The target is ORF111, from the Stutzerimonas stutzeri subgroup.

Target sequence: MNAAYKIFTDCSSKEAAVKVAKRYFSTIGSEPSTLTIAPYHKGGFLIAGAIPISAHNWPEIIFEALSIAQNVGRAWVITGNIDEELDAWTSDSAISGVSSIQLQVVRTCA

Starting nanobody, numbered sequentially along its chain: QVQLVESGGGLVQVGGSLRLSCVVSGSLFSFGAVGWYRQAPGKRREMVADIEGPFNADYAGSVKGRFTISRDNAKKTSYLQMNNVKPEDTGVYYCRLGDDDTYWGQGTQVTVSS

This is the structural model for those sequences.
Amino acid sequence: MNAAYKIFTDCSSKEAAVKVAKRYFSTIGSEPSTLTIAPYHKGGFLIAGAIPISAHNWPEIIFEALSIAQNVGRAWVITGNIDEELDAWTSDSAISGVSSIQLQVVRTCA
Amino acid sequence: QVQLVESGGGLVQVGGSLRLSCVVSGSLFSFGAVGWYRQAPGKRREMVADIEGPFNADYAGSVKGRFTISRDNAKKTSYLQMNNVKPEDTGVYYCRLGDDDTYWGQGTQVTVSS
């Protein structure tokens, strides 16, 4: 099970965005299983990827994902239907250069 | 495959209101950023509004205060509420989905008449 994240930055270069990504994952203490860093259409760079979640049942998956999230941001807003997904957003990141973060885990039925 | 279907377009009088909808479907859906764009004949497609989650709605200066973008993640739908419409709002309105990949709808025509 993976948690997807999208990290919206104010970076003006890819090199700056790479440094932000390194700090983000160092703070989480986890290596991303996938990683992309590309210009974002509204300006800055978008860092997108996935991190592994070790829990197997849905309540524990949510707890693990949110426990990781608290290390990189505050005041997370949960949207959508929690029975189907965890969709968490914050505009209050602990990482310099980050304007907002989306953390998403989709509940698989299979 | 991701599909976007706009609806709600039509004829509206100057000063009137219209609500556009964009419904997203597909096997894998990440409802991160949604945008509305418009294109008048002979002009480039331009951004009208964009929303990233619950916080980050941005608007073109020409529509600020008149249009409101919103989203309903449970219905996988974005809305564009158009109030106090003007003749310059005439055009084909497209929704855009994507942060790293871009998907476009087929468009819905809005015609503002006096």

All structures and binding outcomes here are computed, and none has been measured.

For the variant combining Phe31Trp, Asp50Gly and Glu52Asn, which way does binding move from the starting design?

Prediction: Downward. The starting design remains the parent, meaning the best design so far. In its CDR2, Asp50 and Glu52 both form salt bridges with target Lys42, and they hydrogen-bond to target His41 and Tyr40, respectively. The variant removes both charges and enlarges CDR1 residue 31, which grazes target Gln102 and Gln104. It cannot be placed reliably on the target, plausibly because Lys42 loses these partners.

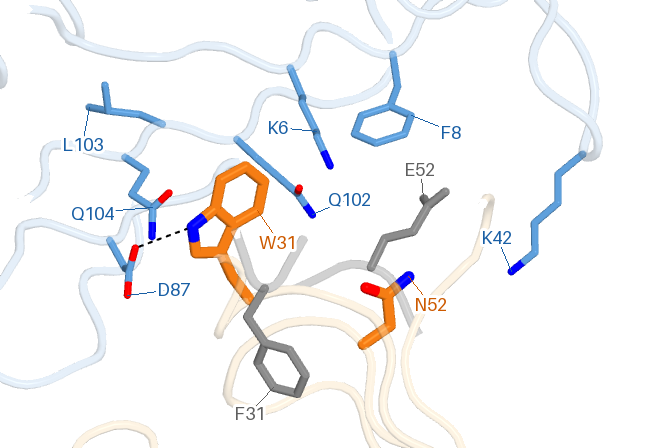
Glu52Asn and Phe31Trp near target Lys6, Lys42 and Gln102, with old side chains gray, new ones orange and target residues blue. In every panel, a dashed line is a polar contact in that particular model; the discussion ignores those that don't recur across predictions.

Which binds more tightly, the parent or the variant with Asp50Phe, Gly53Asn and Phe55Leu?

Prediction: The parent does. These CDR2 swaps remove the Asp50 salt bridge, add a side chain beside target Trp89, and replace the ring that rests against target Val77, Trp89, Thr90 and Ser91. No dependable binding geometry emerges, and any of the three could be responsible.

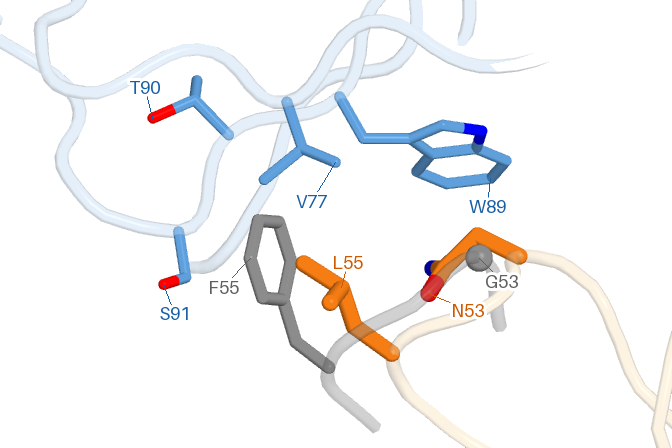
Phe55Leu and Gly53Asn beside target Val77, Trp89, Thr90 and Ser91.

Would dropping the variant with Ser30Tyr and Phe55Leu mean missing a better binder?

Prediction: No, binding declines. Ser30 in CDR1 only brushes target Lys6 and Gln104. Tyrosine may be too bulky there, or leucine may cover target Trp89 less well than phenylalanine, but the variant's placement is too uncertain to tell.

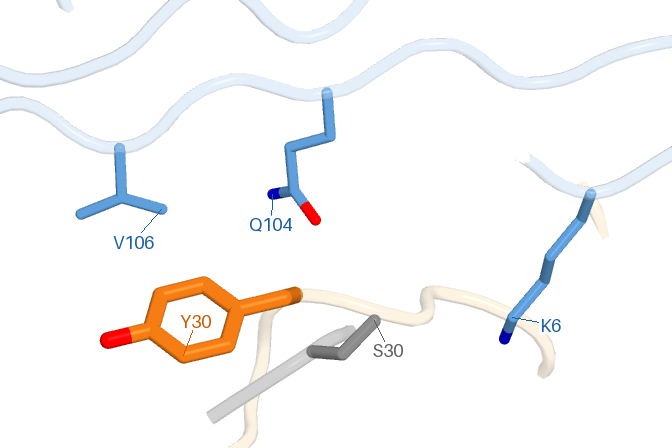
Ser30Tyr with target Lys6, Gln104 and Val106.

Do Ala33Glu and Gly53His together make a better or a worse binder?

Prediction: A far better binder, and the new parent. In CDR1, Ala33 hardly reaches target Tyr40, whereas Glu33 hydrogen-bonds to Tyr40 and His41 and forms a salt bridge with Lys42. In CDR2, His53 turns a glancing contact with target Trp89 into packing and adds a hydrogen bond to target Ser100.

The binder also shifts. Its Ser30 gains hydrogen bonds to target Glu85 and Gln102, and its Phe31 meets target Ala4. Meanwhile Asp50 loses its bond to His41 and its packing against Lys42, and Glu52 gives up its Lys42 bridge. Both swaps seem to fill underused space with suitable chemistry, though their shares of the gain are unknown.

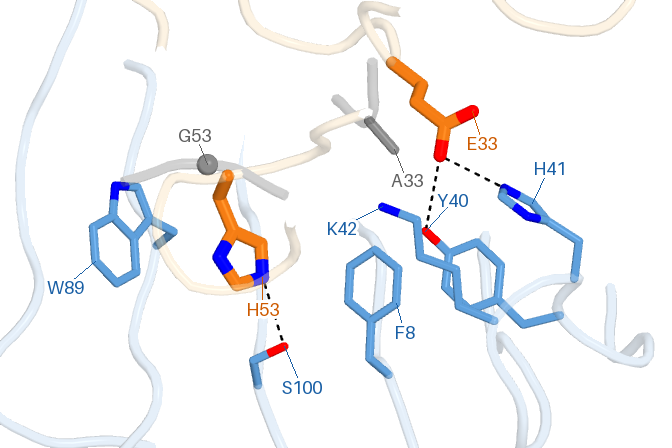
Ala33Glu and Gly53His among target Tyr40, His41, Lys42, Trp89 and Ser100.

Is binding stronger or weaker with Glu33Tyr and Phe55Tyr?

Prediction: Much weaker, with no trustworthy bound arrangement. Tyrosine at 33 cannot supply the charge that pairs with target Lys42, and its ring may disturb the bonds to Tyr40 and His41. That looks more disruptive than adding a hydroxyl to the ring beside target Trp89, although the swaps are not separated.

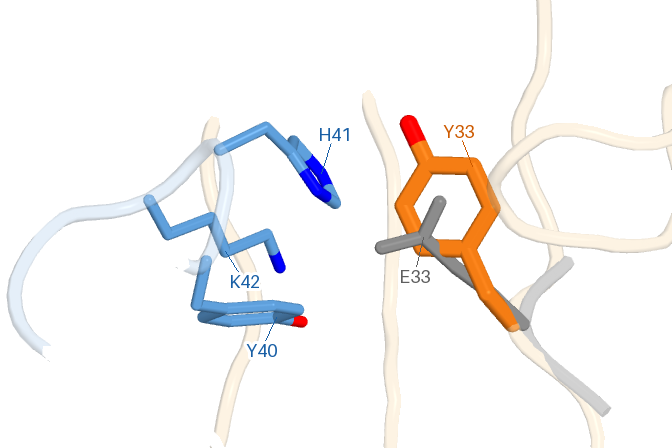
Glu33Tyr next to target Tyr40, His41 and Lys42.

Does binding rise after Ser30Gly?

Prediction: No, it stays about level, and the parent is retained. Ser30 hydrogen-bonds to target Glu85, touches Asp87 and bonds to Gln102 through its backbone. Glycine keeps only faint contacts, but binder Glu52 gains a backbone hydrogen bond to Gln102 and binder His53 settles against that same residue. These gains may offset the loss, or the serine's bonds may be worth little.

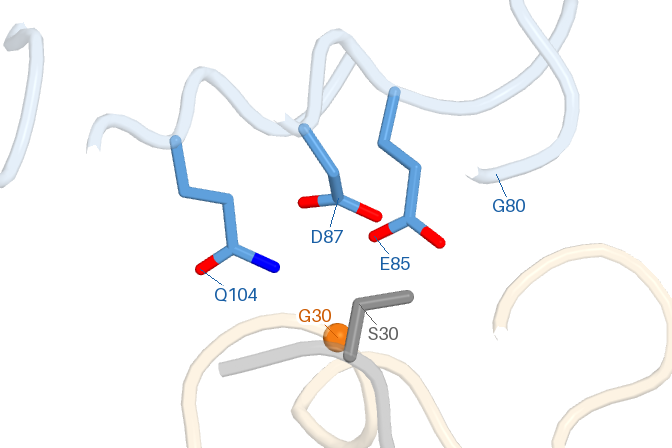
Ser30Gly near target Gly80, Glu85, Asp87 and Gln104.

In which direction do Asp50Tyr, His53Tyr and Ala57Trp take binding?

Prediction: Sharply downward. CDR2 loses the Asp50 bridge to target Lys42 and the histidine that links target Trp89 and Ser100. Position 57, which has no lasting target contact, gains a large ring. The complex becomes uncertain, so lost polar contacts and crowding both remain possible causes.

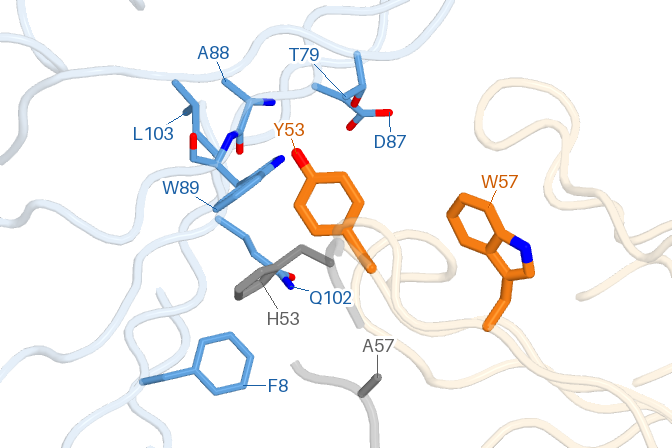
His53Tyr and Ala57Trp, with target residues including Phe8, Trp89 and Gln102.

Between the parent and the variant with Phe31Ser, Asp50Glu and Asn56Ser, which is the tighter binder?

Prediction: The parent, by a wide margin. Its Phe31 lies across target Ala4, Tyr5, Lys6, Gln102 and Gln104, a surface serine is too small to cover. Glu50 keeps the charge facing target Lys42 but changes its reach, and Ser56 shortens a CDR2 side chain that hydrogen-bonds to that lysine. The variant has no convincing fit, and the cause cannot be narrowed to one swap.

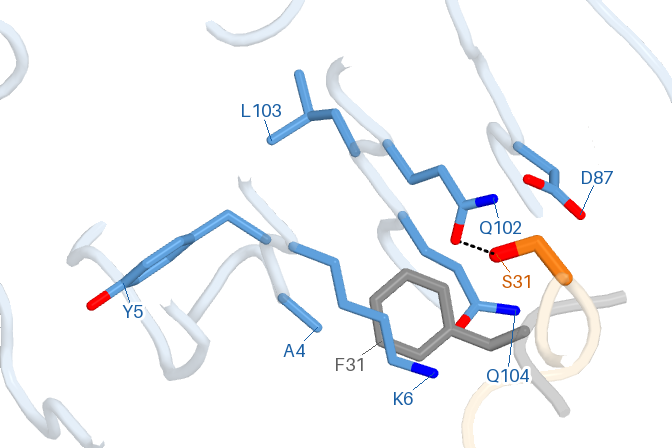
Phe31Ser against target Ala4, Tyr5, Lys6, Gln102 and Gln104.

Would leaving out Phe31Met mean overlooking a better binder?

Prediction: No, it binds about the same, so Phe31 stays. Methionine touches the same target residues and preserves the backbone hydrogen bond to Lys6. A salt bridge between framework Lys76 and target Glu84 disappears without evident cost. Position 31 appears to need hydrophobic bulk, which need not be aromatic.

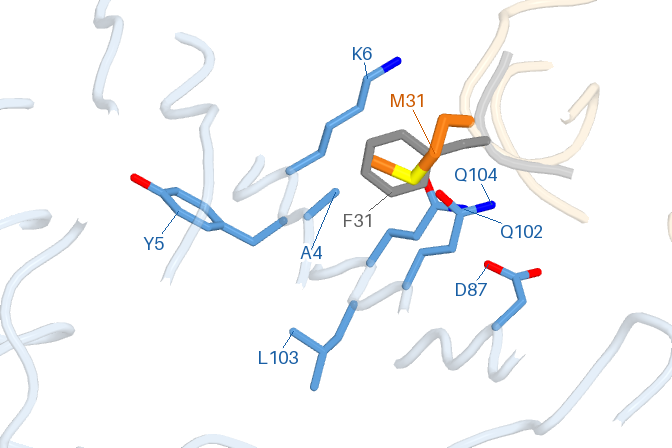
Phe31Met with target Ala4, Tyr5, Lys6, Gln102 and Gln104.

Is the binder better or worse for carrying Glu52Ile, Asn56Met and Ala57Gln?

Prediction: Far worse, and its position on the target is unresolved. In the parent, Glu52 forms a salt bridge with target Lys6 and lies against Phe8, while Asn56 bonds to target Lys42 through both backbone and side chain. Hydrophobic replacements probably leave these lysines short of polar partners. An effect from Gln57, at a position with no steady contact, cannot be excluded.

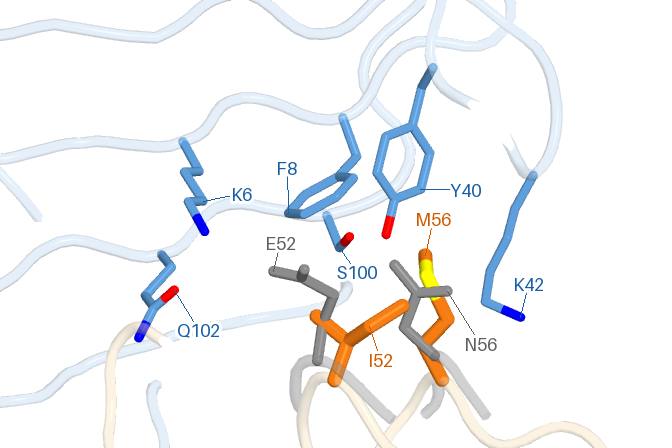
Glu52Ile and Asn56Met near target Lys6, Phe8, Tyr40 and Lys42.

Which word fits binding after Asp50Phe, stronger or weaker?

Prediction: Weaker, by a long way. This single swap trades the carboxylate paired with target Lys42 for a bulky, uncharged ring, and that suffices to leave no reliable complex. Lost charge, crowding or both could explain it. Even with binder Glu33 also bridging Lys42, position 50 appears sensitive.

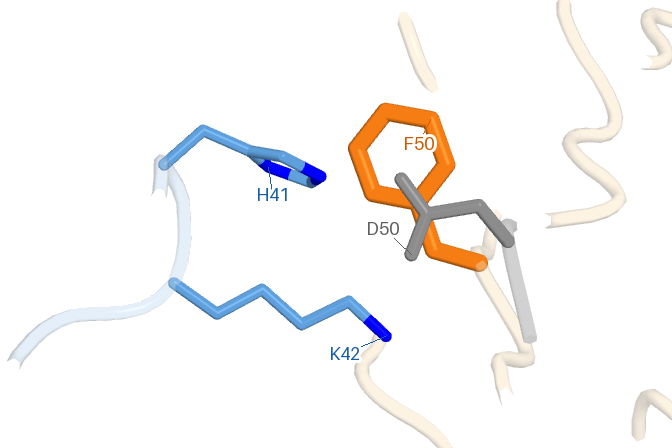
Asp50Phe beside target His41 and Lys42.

Does Asn56Phe raise binding?

Prediction: No, it falls. The new ring nestles against target Phe8, Tyr40 and Lys42, the backbone bond to Lys42 survives, and binder Leu28 picks up target Val106. However, the asparagine's side-chain hydrogen bond to Lys42 is gone. A polar partner for the lysine seems to be worth more here than extra packing.

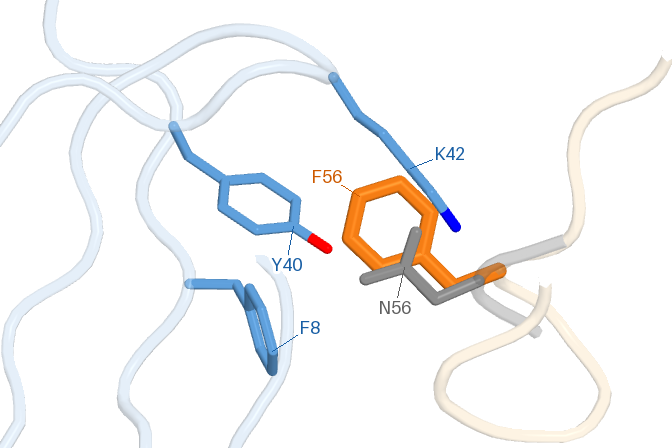
Asn56Phe with target Phe8, Tyr40 and Lys42.

Which way does binding go with Ser30Ala, Asp50Asn and Ile51Tyr?

Prediction: Steeply downward, with no settled binding mode. Alanine cannot hydrogen-bond to target Glu85, but glycine is tolerated at 30, so suspicion falls more on CDR2. There Asn50 keeps aspartate's shape without its charge, and Tyr51 enlarges a residue that only skims target Lys42. Either could upset the contacts around that lysine.

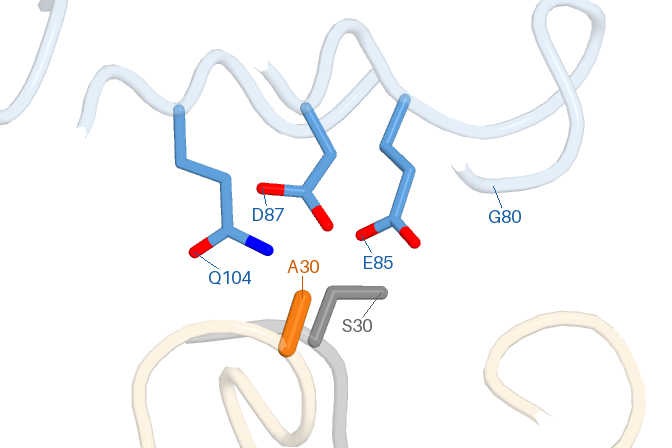
Ser30Ala near target Gly80, Glu85, Asp87 and Gln104.

Which holds the target more tightly, the parent or the variant with Leu28Gly, Ser30Gly and Ala57Thr?

Prediction: The variant, by a large margin, and it becomes the parent. CDR1 position 28 has no persistent contact before or after, Gly30 gives up the serine's hydrogen bonds, and Thr57 just reaches target Lys42. Elsewhere, binder Asp50 regains packing against Lys42 and binder His53 meets target Gln102.

These modest changes do not explain so large a gain. Ser30Gly alone makes little difference, which points to the other swaps or to the combination. Perhaps the glycines let CDR1 adopt a more suitable shape.

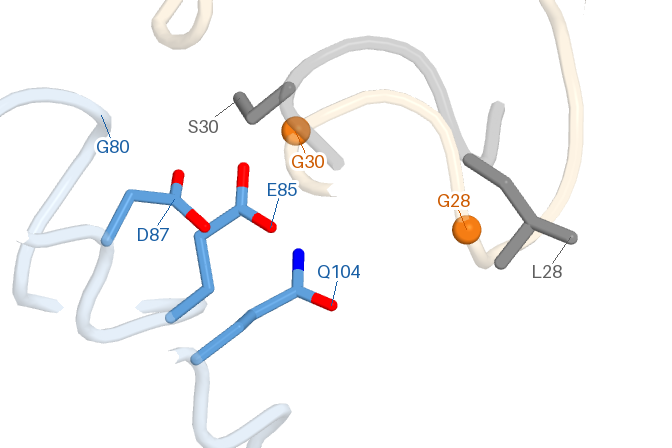
Ser30Gly and Leu28Gly, with target Gly80, Glu85, Asp87 and Gln104.

Would omitting Phe55Asp mean passing over a better binder?

Prediction: Yes, it binds better and is carried forward. Like the phenylalanine, Asp55 in CDR2 sits against target Trp89 and Ser91, but it also hydrogen-bonds to Ser91. The likely advantage is that its carboxylate accepts a bond from the serine hydroxyl, while binder His53 and Pro54 continue to cover the tryptophan.

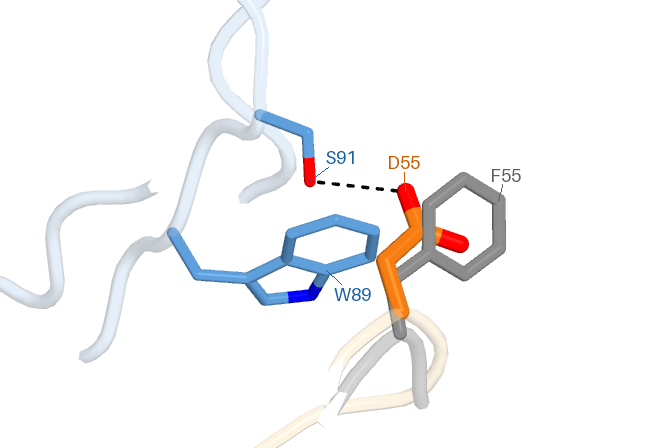
Phe55Asp beside target Trp89 and Ser91.

Do Glu33Gly and Glu52Lys make this a better or a worse binder?

Prediction: A far worse binder, so the parent stands. Glycine removes the side chain that engages target Tyr40, His41 and Lys42. Lysine puts a positive charge where Glu52 bridges target Lys6 and bonds to Tyr40. No credible complex results, consistent with lost attraction and added repulsion, though neither swap is tested alone.

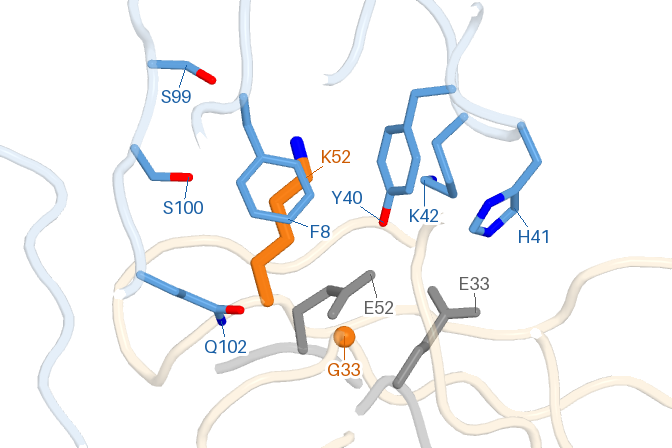
Glu52Lys and Glu33Gly among target Phe8, Tyr40, His41 and Lys42.

The best design overall carries Leu28Gly, Ser30Gly, Ala33Glu, Gly53His, Phe55Asp and Ala57Thr. It is predicted to bind far better than the start, with a confidently modelled interface.

Final sequence: QVQLVESGGGLVQVGGSLRLSCVVSGSGFGFGEVGWYRQAPGKRREMVADIEHPDNTDYAGSVKGRFTISRDNAKKTSYLQMNNVKPEDTGVYYCRLGDDDTYWGQGTQVTVSS

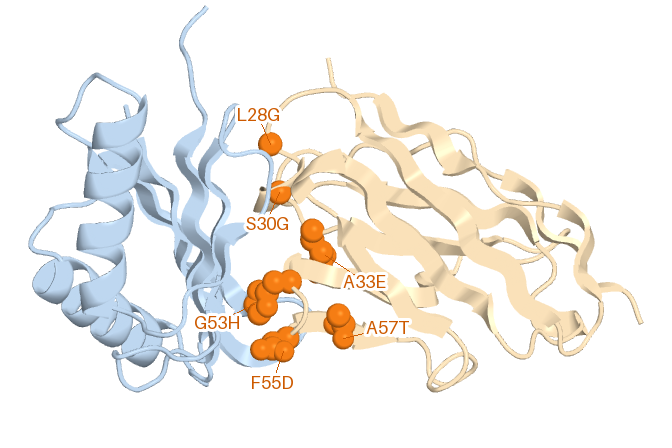
The final complex, with the target pale blue, the binder pale orange and side chains that differ from the start as orange spheres.

The predictions favor acidic and polar partners for the target's two interface lysines. Binder Glu33, Asp50 and Asn56 surround target Lys42, with Glu33 also bonding to Tyr40 and His41. Binder Glu52 and CDR3 Asp99 pair with target Lys6.

They also favor a sizeable hydrophobic side chain at binder position 31, phenylalanine or methionine, across the target strands bearing Lys6 and Gln104. Around target Trp89, the favored residues combine packing with hydrogen bonds: binder His53 to Ser100 and binder Asp55 to Ser91. Glycines at 28 and 30 and threonine at 57 are supported as a set.

The clearest things to avoid are phenylalanine at binder positions 50 and 56, each of which lowers predicted binding on its own. Removing or reversing the charge at 33 or 52 also looks unfavorable, though that evidence comes only from combined swaps.